Biochemist: An arginine, long and positively charged, sits on a helix of our target, a Bacillaceae transposase/invertase of the TIGR01784 family. The site around it mixes lysines and glutamates with aliphatic side chains.

The target sequence is: MMEKIDNLPEGEKEVVLQLPNSYFEKGKQKGIEEGMERGIEKGKQEGIKKRNQEVALKLIAKGIPISEIAEITELSQEEIKKLAVD

The starting minibinder, of 70 residues, is: MSPAELKRRVRRLLEGRDYDGALRTLEGARPKEGVKALMEVIGATPDEAADPYVAVLVRLVESIMRARAQ

Folding the sequences together gives this model.
Amino acid sequence: MMEKIDNLPEGEKEVVLQLPNSYFEKGKQKGIEEGMERGIEKGKQEGIKKRNQEVALKLIAKGIPISEIAEITELSQEEIKKLAVD
Amino acid sequence: MSPAELKRRVRRLLEGRDYDGALRTLEGARPKEGVKALMEVIGATPDEAADPYVAVLVRLVESIMRARAQ
């Protein structure tokens, strides 16, 4: 004899999922959108720094003084010295 | 001229391979604004196409350093 509690737990599970899912889905969707926006901005900042390092390498090769390179690329002179040695 | 307008003009000149025109435009701006605008254009350009833009940056920096020595 199959348990008809299946209907009650199933119905209760469905109602609970619908109610908390409604609020949870909206909160989850908002969190995903905010997290994606934050990740895009972080990736842009990481990309800007990587570009500045690549420009710094080219400026070093052209003989520009490290102090000017730091001003141009907004990298520290220490970071630029590491690029020049390595 | 606004920083956004400076950047757009410089990008257009560089894309048209008018490197001297781009340099003159950048020299007309305040040094930090010109450098920033050119750096932003370089950053938006694929590496294989950016070498002549970096050459303009070198010329701009040399021009700024020469002006400071006067």

How are its variants compared?

Structural biologist: Each is built on the incumbent, the best design so far, and ranked against it. All structures and effects on binding are computed, not measured.

Biochemist: What does V58Y do?

Structural biologist: Binder Val58, in helix 4, rests against target Lys62. The edit is predicted to destabilize the complex. No reliable pose emerges, but the aromatic ring may be too bulky for the space valine fills.

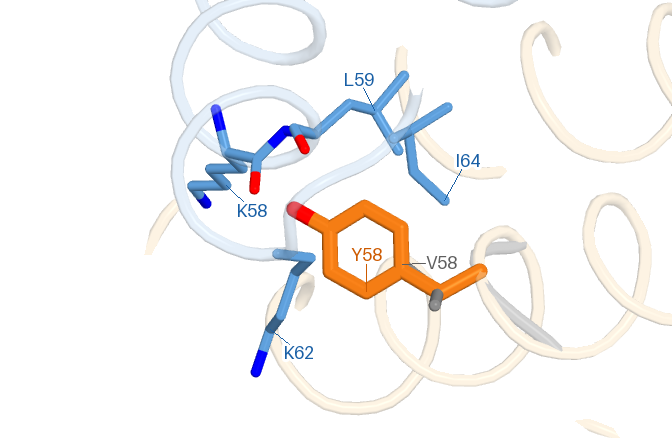
V58Y overlaid on the earlier pose, with the old side chain gray, the new one orange, and target Lys58, Leu59, Lys62 and Ile64 blue. Throughout, dashed lines are the polar contacts of just the one model drawn; the text goes by what most predictions agree on, which may be fewer bonds.

Biochemist: And E40N, in helix 3?

Structural biologist: Binder Glu40 has no lasting contact with the target. The calculation is essentially indifferent, so the incumbent stays. Asparagine finds no partner either.

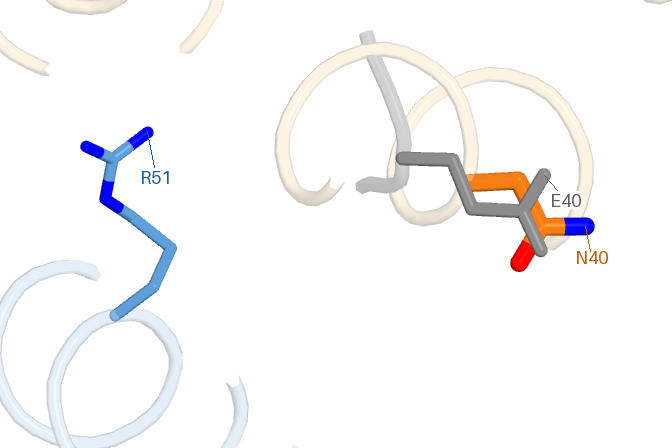
E40N, with target Arg51.

Biochemist: What about K32N, in the same helix?

Structural biologist: Binder Lys32 only grazes target Glu71. Predicted stability is about the same, and the edit is not kept. Asparagine gives up that contact, which suggests it contributes little.

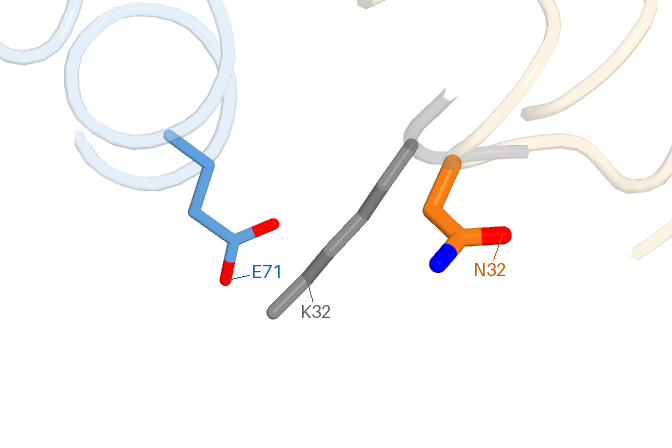
K32N, with target Glu71.

Biochemist: Suppose M39E, D51I and V61I come together.

Structural biologist: Binder Met39, in helix 3, lies against target Ile72. In helix 4, Asp51 forms a salt bridge with target Lys58, and Val61 meets target Ile64 and Ile72. This variant is strongly disfavored and has no dependable pose. Putting a charge against a hydrophobic patch and removing a salt bridge could both hurt, but the edits cannot be judged separately.

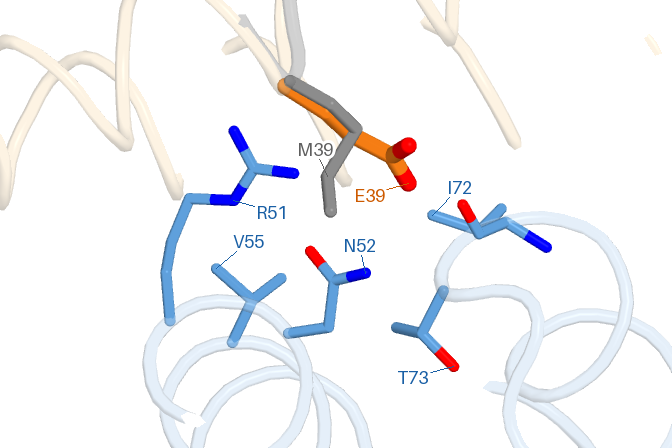
M39E overlaid on the earlier pose, with target Val55, Ile72 and Thr73.

Biochemist: How does V54D fare?

Structural biologist: Binder Val54, in helix 4, leans on target Lys58. The calculation disfavors the edit and leaves the pose uncertain. Although aspartate could pair with lysine, this position probably suits nonpolar contact with the lysine's hydrocarbon stem.

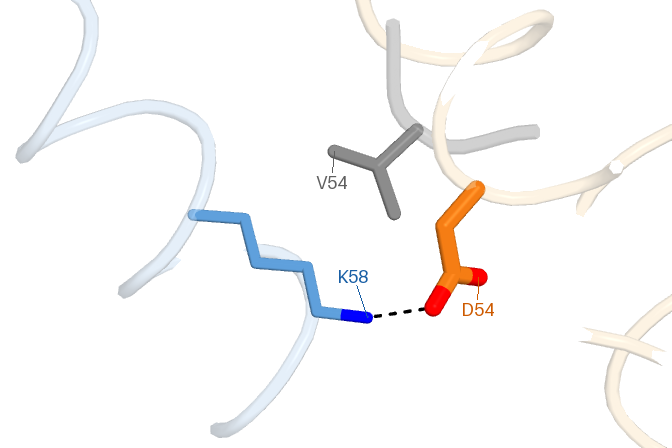
V54D, with target Lys58.

Biochemist: What of G43Q, T45A and E62R together?

Structural biologist: Binder Gly43, in helix 3, just brushes target Arg51, while Thr45 in the loop and Glu62 in helix 4 have no regular partners. The variant is predicted to stabilize the complex greatly and becomes the incumbent.

Gln43 lies against target Ile48 and hydrogen-bonds to target Asn52. Ala45 makes a backbone hydrogen bond to target Arg51, and binder Arg62 donates a hydrogen bond to the backbone of target Lys62. These additions plausibly secure both ends of the target helix, though no single edit can take the credit.

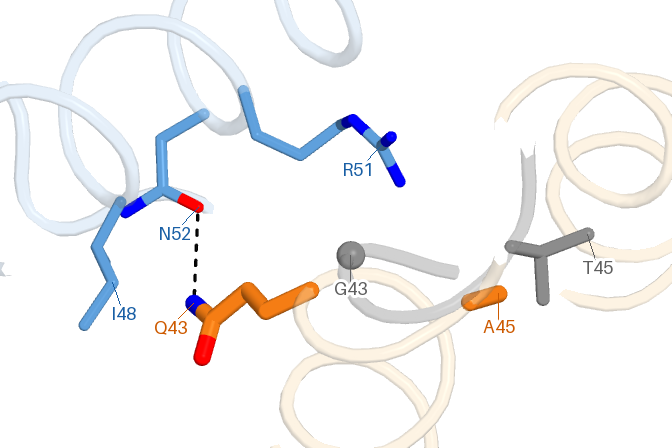
G43Q and T45A, with target Ile48, Arg51 and Asn52.

Biochemist: Then A45G, in that loop?

Structural biologist: Binder Ala45 holds target Arg51 through the backbone. Glycine is disfavored. The hydrogen bond survives, but binder Met39 loses contact with target Thr73, so a more flexible loop may loosen nearby packing.

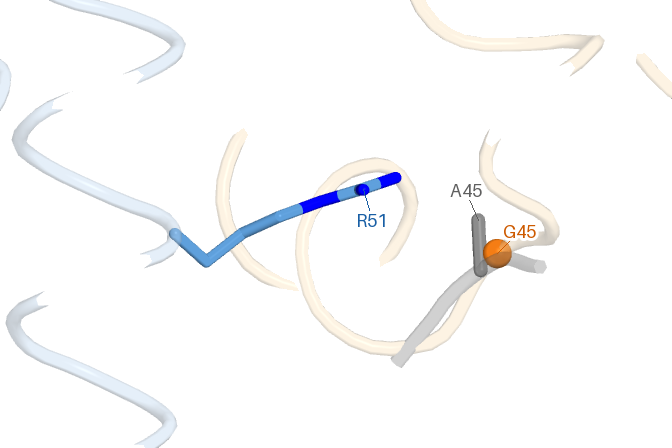
A45G, with target Arg51.

Biochemist: What happens with E40K?

Structural biologist: Binder Glu40 still has no steady partner on the target. The edit is favored by the calculation and carried forward. Lysine has no partner either, so contacts do not explain the gain. Since neutral asparagine makes no difference earlier, a longer-range effect of the positive charge is one possibility.

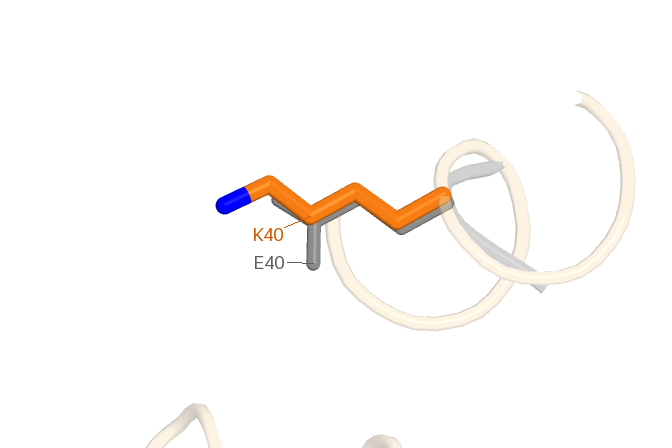
E40K, with no target residue near enough to draw.

Biochemist: And Q43T with D51A and M65F?

Structural biologist: Binder Gln43 engages target Ile48 and Asn52, and binder Asp51 pairs with target Lys58. Met65, in helix 4, covers target Pro65 and Glu68. The combination is predicted to destabilize the complex severely.

Thr43 touches target Arg51 instead, Ala51 loses the salt bridge, and Phe65 retains only target Glu68. Binder Arg68 also switches from target Glu68 to Glu71. The lost polar interactions are a likely cause, but the blame cannot be apportioned.

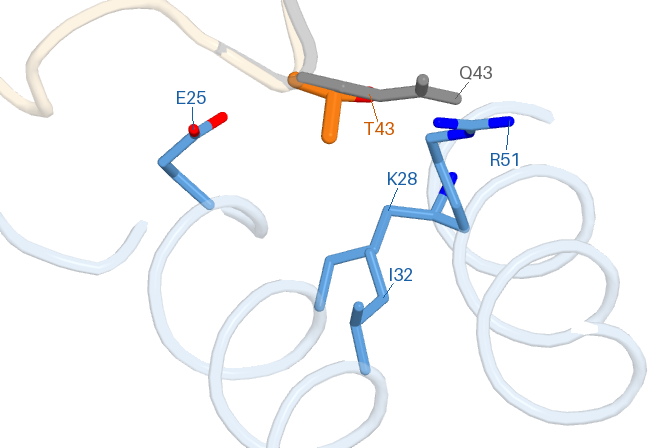
Q43T, with the old binder overlaid on the new pose and target Glu25, Lys28, Ile32 and Arg51.

Biochemist: How about I42E?

Structural biologist: Binder Ile42, in helix 3, nestles against target Arg51 and makes a backbone hydrogen bond to it. Glutamate is heavily disfavored, with no trustworthy pose. Nonpolar packing seems to matter more here than offering the arginine an opposite charge.

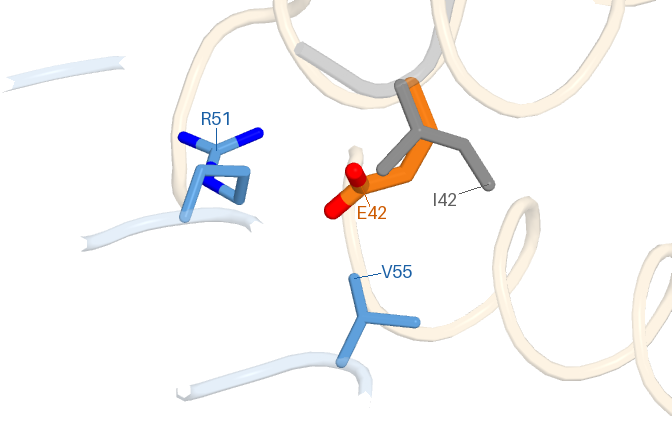
I42E overlaid on the earlier pose, with target Arg51 and Val55.

Biochemist: What does L57M change?

Structural biologist: Binder Leu57, in helix 4, touches target Leu59 and Ile72. The edit is predicted to destabilize the complex. Methionine keeps only the Ile72 contact, suggesting that branched leucine fits this hydrophobic patch better.

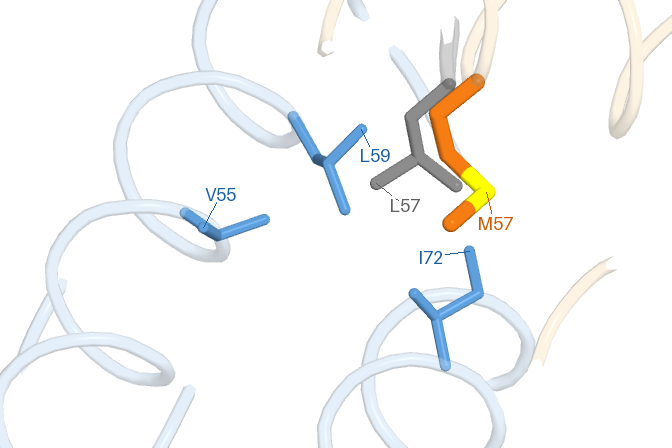
L57M, with target Val55, Leu59 and Ile72.

Biochemist: And K32I?

Structural biologist: Binder Lys32 has its glancing contact with target Glu71. The calculation disfavors isoleucine. The contact disappears, but asparagine loses it without penalty, so the cost may lie in placing a hydrophobic, beta-branched residue there.

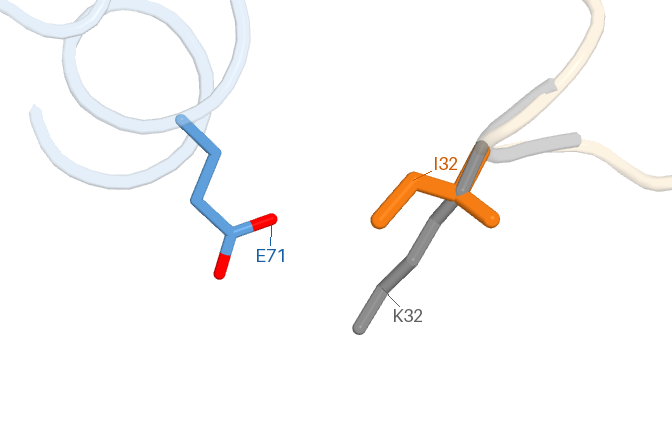
K32I, with target Glu71.

Biochemist: Take I42V, Q43M and L57D together.

Structural biologist: Binder Ile42 contacts target Arg51, binder Gln43 meets target Ile48 and Asn52, and binder Leu57 spans target Leu59 and Ile72. A large destabilization is predicted, and the binder cannot be placed with confidence. Aspartate against a hydrophobic patch is a plausible culprit, though the smaller valine and the loss of glutamine's amide could also contribute.

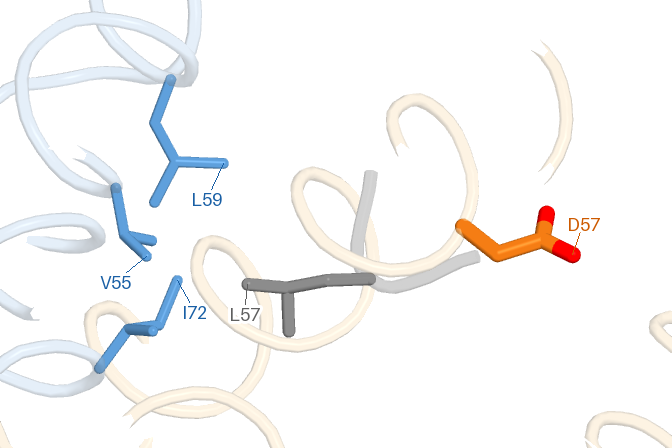
L57D overlaid on the earlier pose, with target Val55, Leu59 and Ile72.

Biochemist: Where does A50V land?

Structural biologist: Binder Ala50, in helix 4, scarcely reaches target Arg51. Valine is predicted to stabilize the complex and joins the incumbent. It settles against target Arg51 and Lys58, probably filling space between their long side chains.

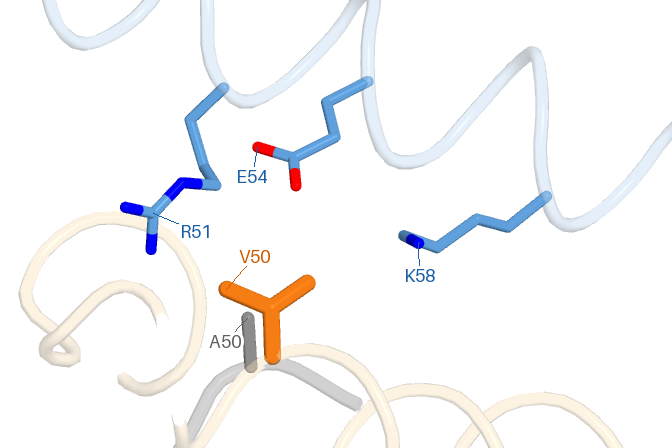
A50V, with target Arg51, Glu54 and Lys58.

Biochemist: What about V61R?

Structural biologist: Binder Val61 sits against target Ile64 and Ile72. The variant ranks about level, so valine stays. Arginine keeps target Ile64 and trades Ile72 for packing and a salt bridge with target Glu68. Meanwhile, binder Arg62, Met65 and Arg68 lose their respective links to target Lys62, Pro65 and Glu68. The gains and losses appear to cancel.

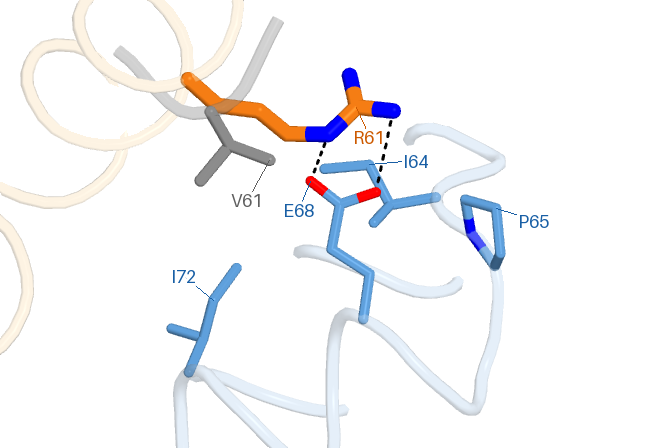
V61R, with target Ile64, Pro65, Glu68 and Ile72.

Biochemist: How does V50S compare?

Structural biologist: Binder Val50 contacts target Arg51 and Lys58. Serine is disfavored by the calculation. It hydrogen-bonds to that lysine, which apparently does not repay the lost packing.

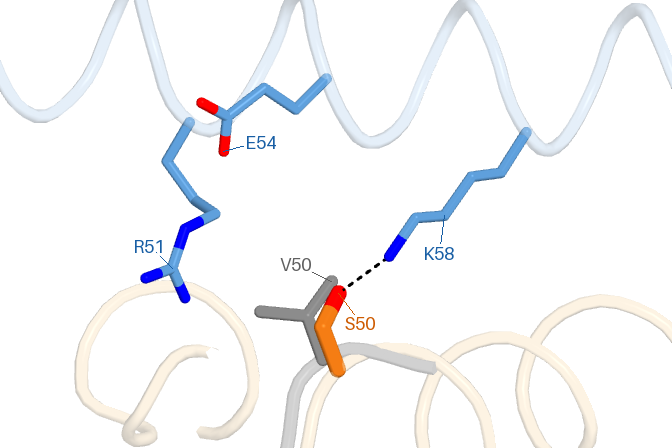
V50S, with target Arg51, Glu54 and Lys58.

Biochemist: And P52D?

Structural biologist: Binder Pro52, in helix 4, makes no sustained target contact. Predicted stability is essentially unchanged, and proline is retained. Aspartate also stays out of the interface, which probably explains the indifference.

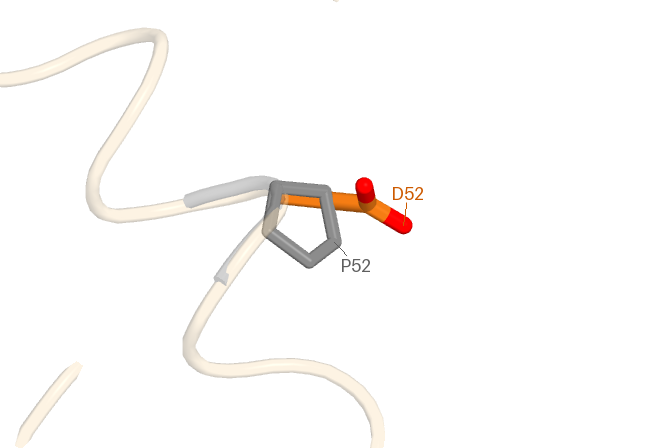
P52D, with no target residue near enough to draw.

Biochemist: Which design ranks highest overall?

Structural biologist: The one carrying E40K, G43Q, T45A, A50V and E62R. It is strongly favored over the start, and its interface is predicted with confidence.

Its sequence is: MSPAELKRRVRRLLEGRDYDGALRTLEGARPKEGVKALMKVIQAAPDEAVDPYVAVLVRLVRSIMRARAQ

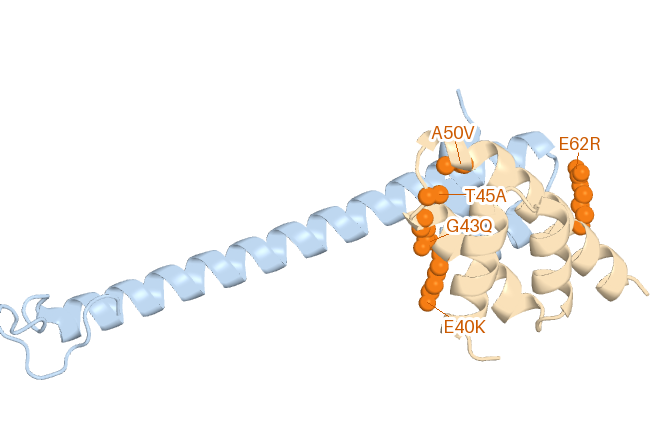
The whole final complex, with the target pale blue, the binder pale orange, and side chains that differ from the start as orange spheres.

Biochemist: So what does this target want from a binder?

Structural biologist: The predictions favor hydrophobic cover for target Val55, Leu59, Ile64 and Ile72, supplied by binder Val35, Met39, Leu57 and Val61. They also favor aliphatic side chains against target Arg51, Lys58 and Lys62, supplied by binder Ile42, Val50, Val54 and Val58. A charged target residue can evidently serve as a packing surface.

Around that core, the favored design hydrogen-bonds through Gln43, Arg62 and the backbone at positions 42 and 45. Binder Asp47, Asp51 and Arg68 form salt bridges with target Arg51, Lys58 and Glu68 respectively, though no variant isolates their worth. Lysine is preferred at binder position 40 despite having no steady contact.

On the binder, the calculations argue against acids at 42 and 54, and less certainly at 39 and 57. They also disfavor tyrosine at 58, methionine at 57, serine at 50, glycine at 45 and isoleucine at 32.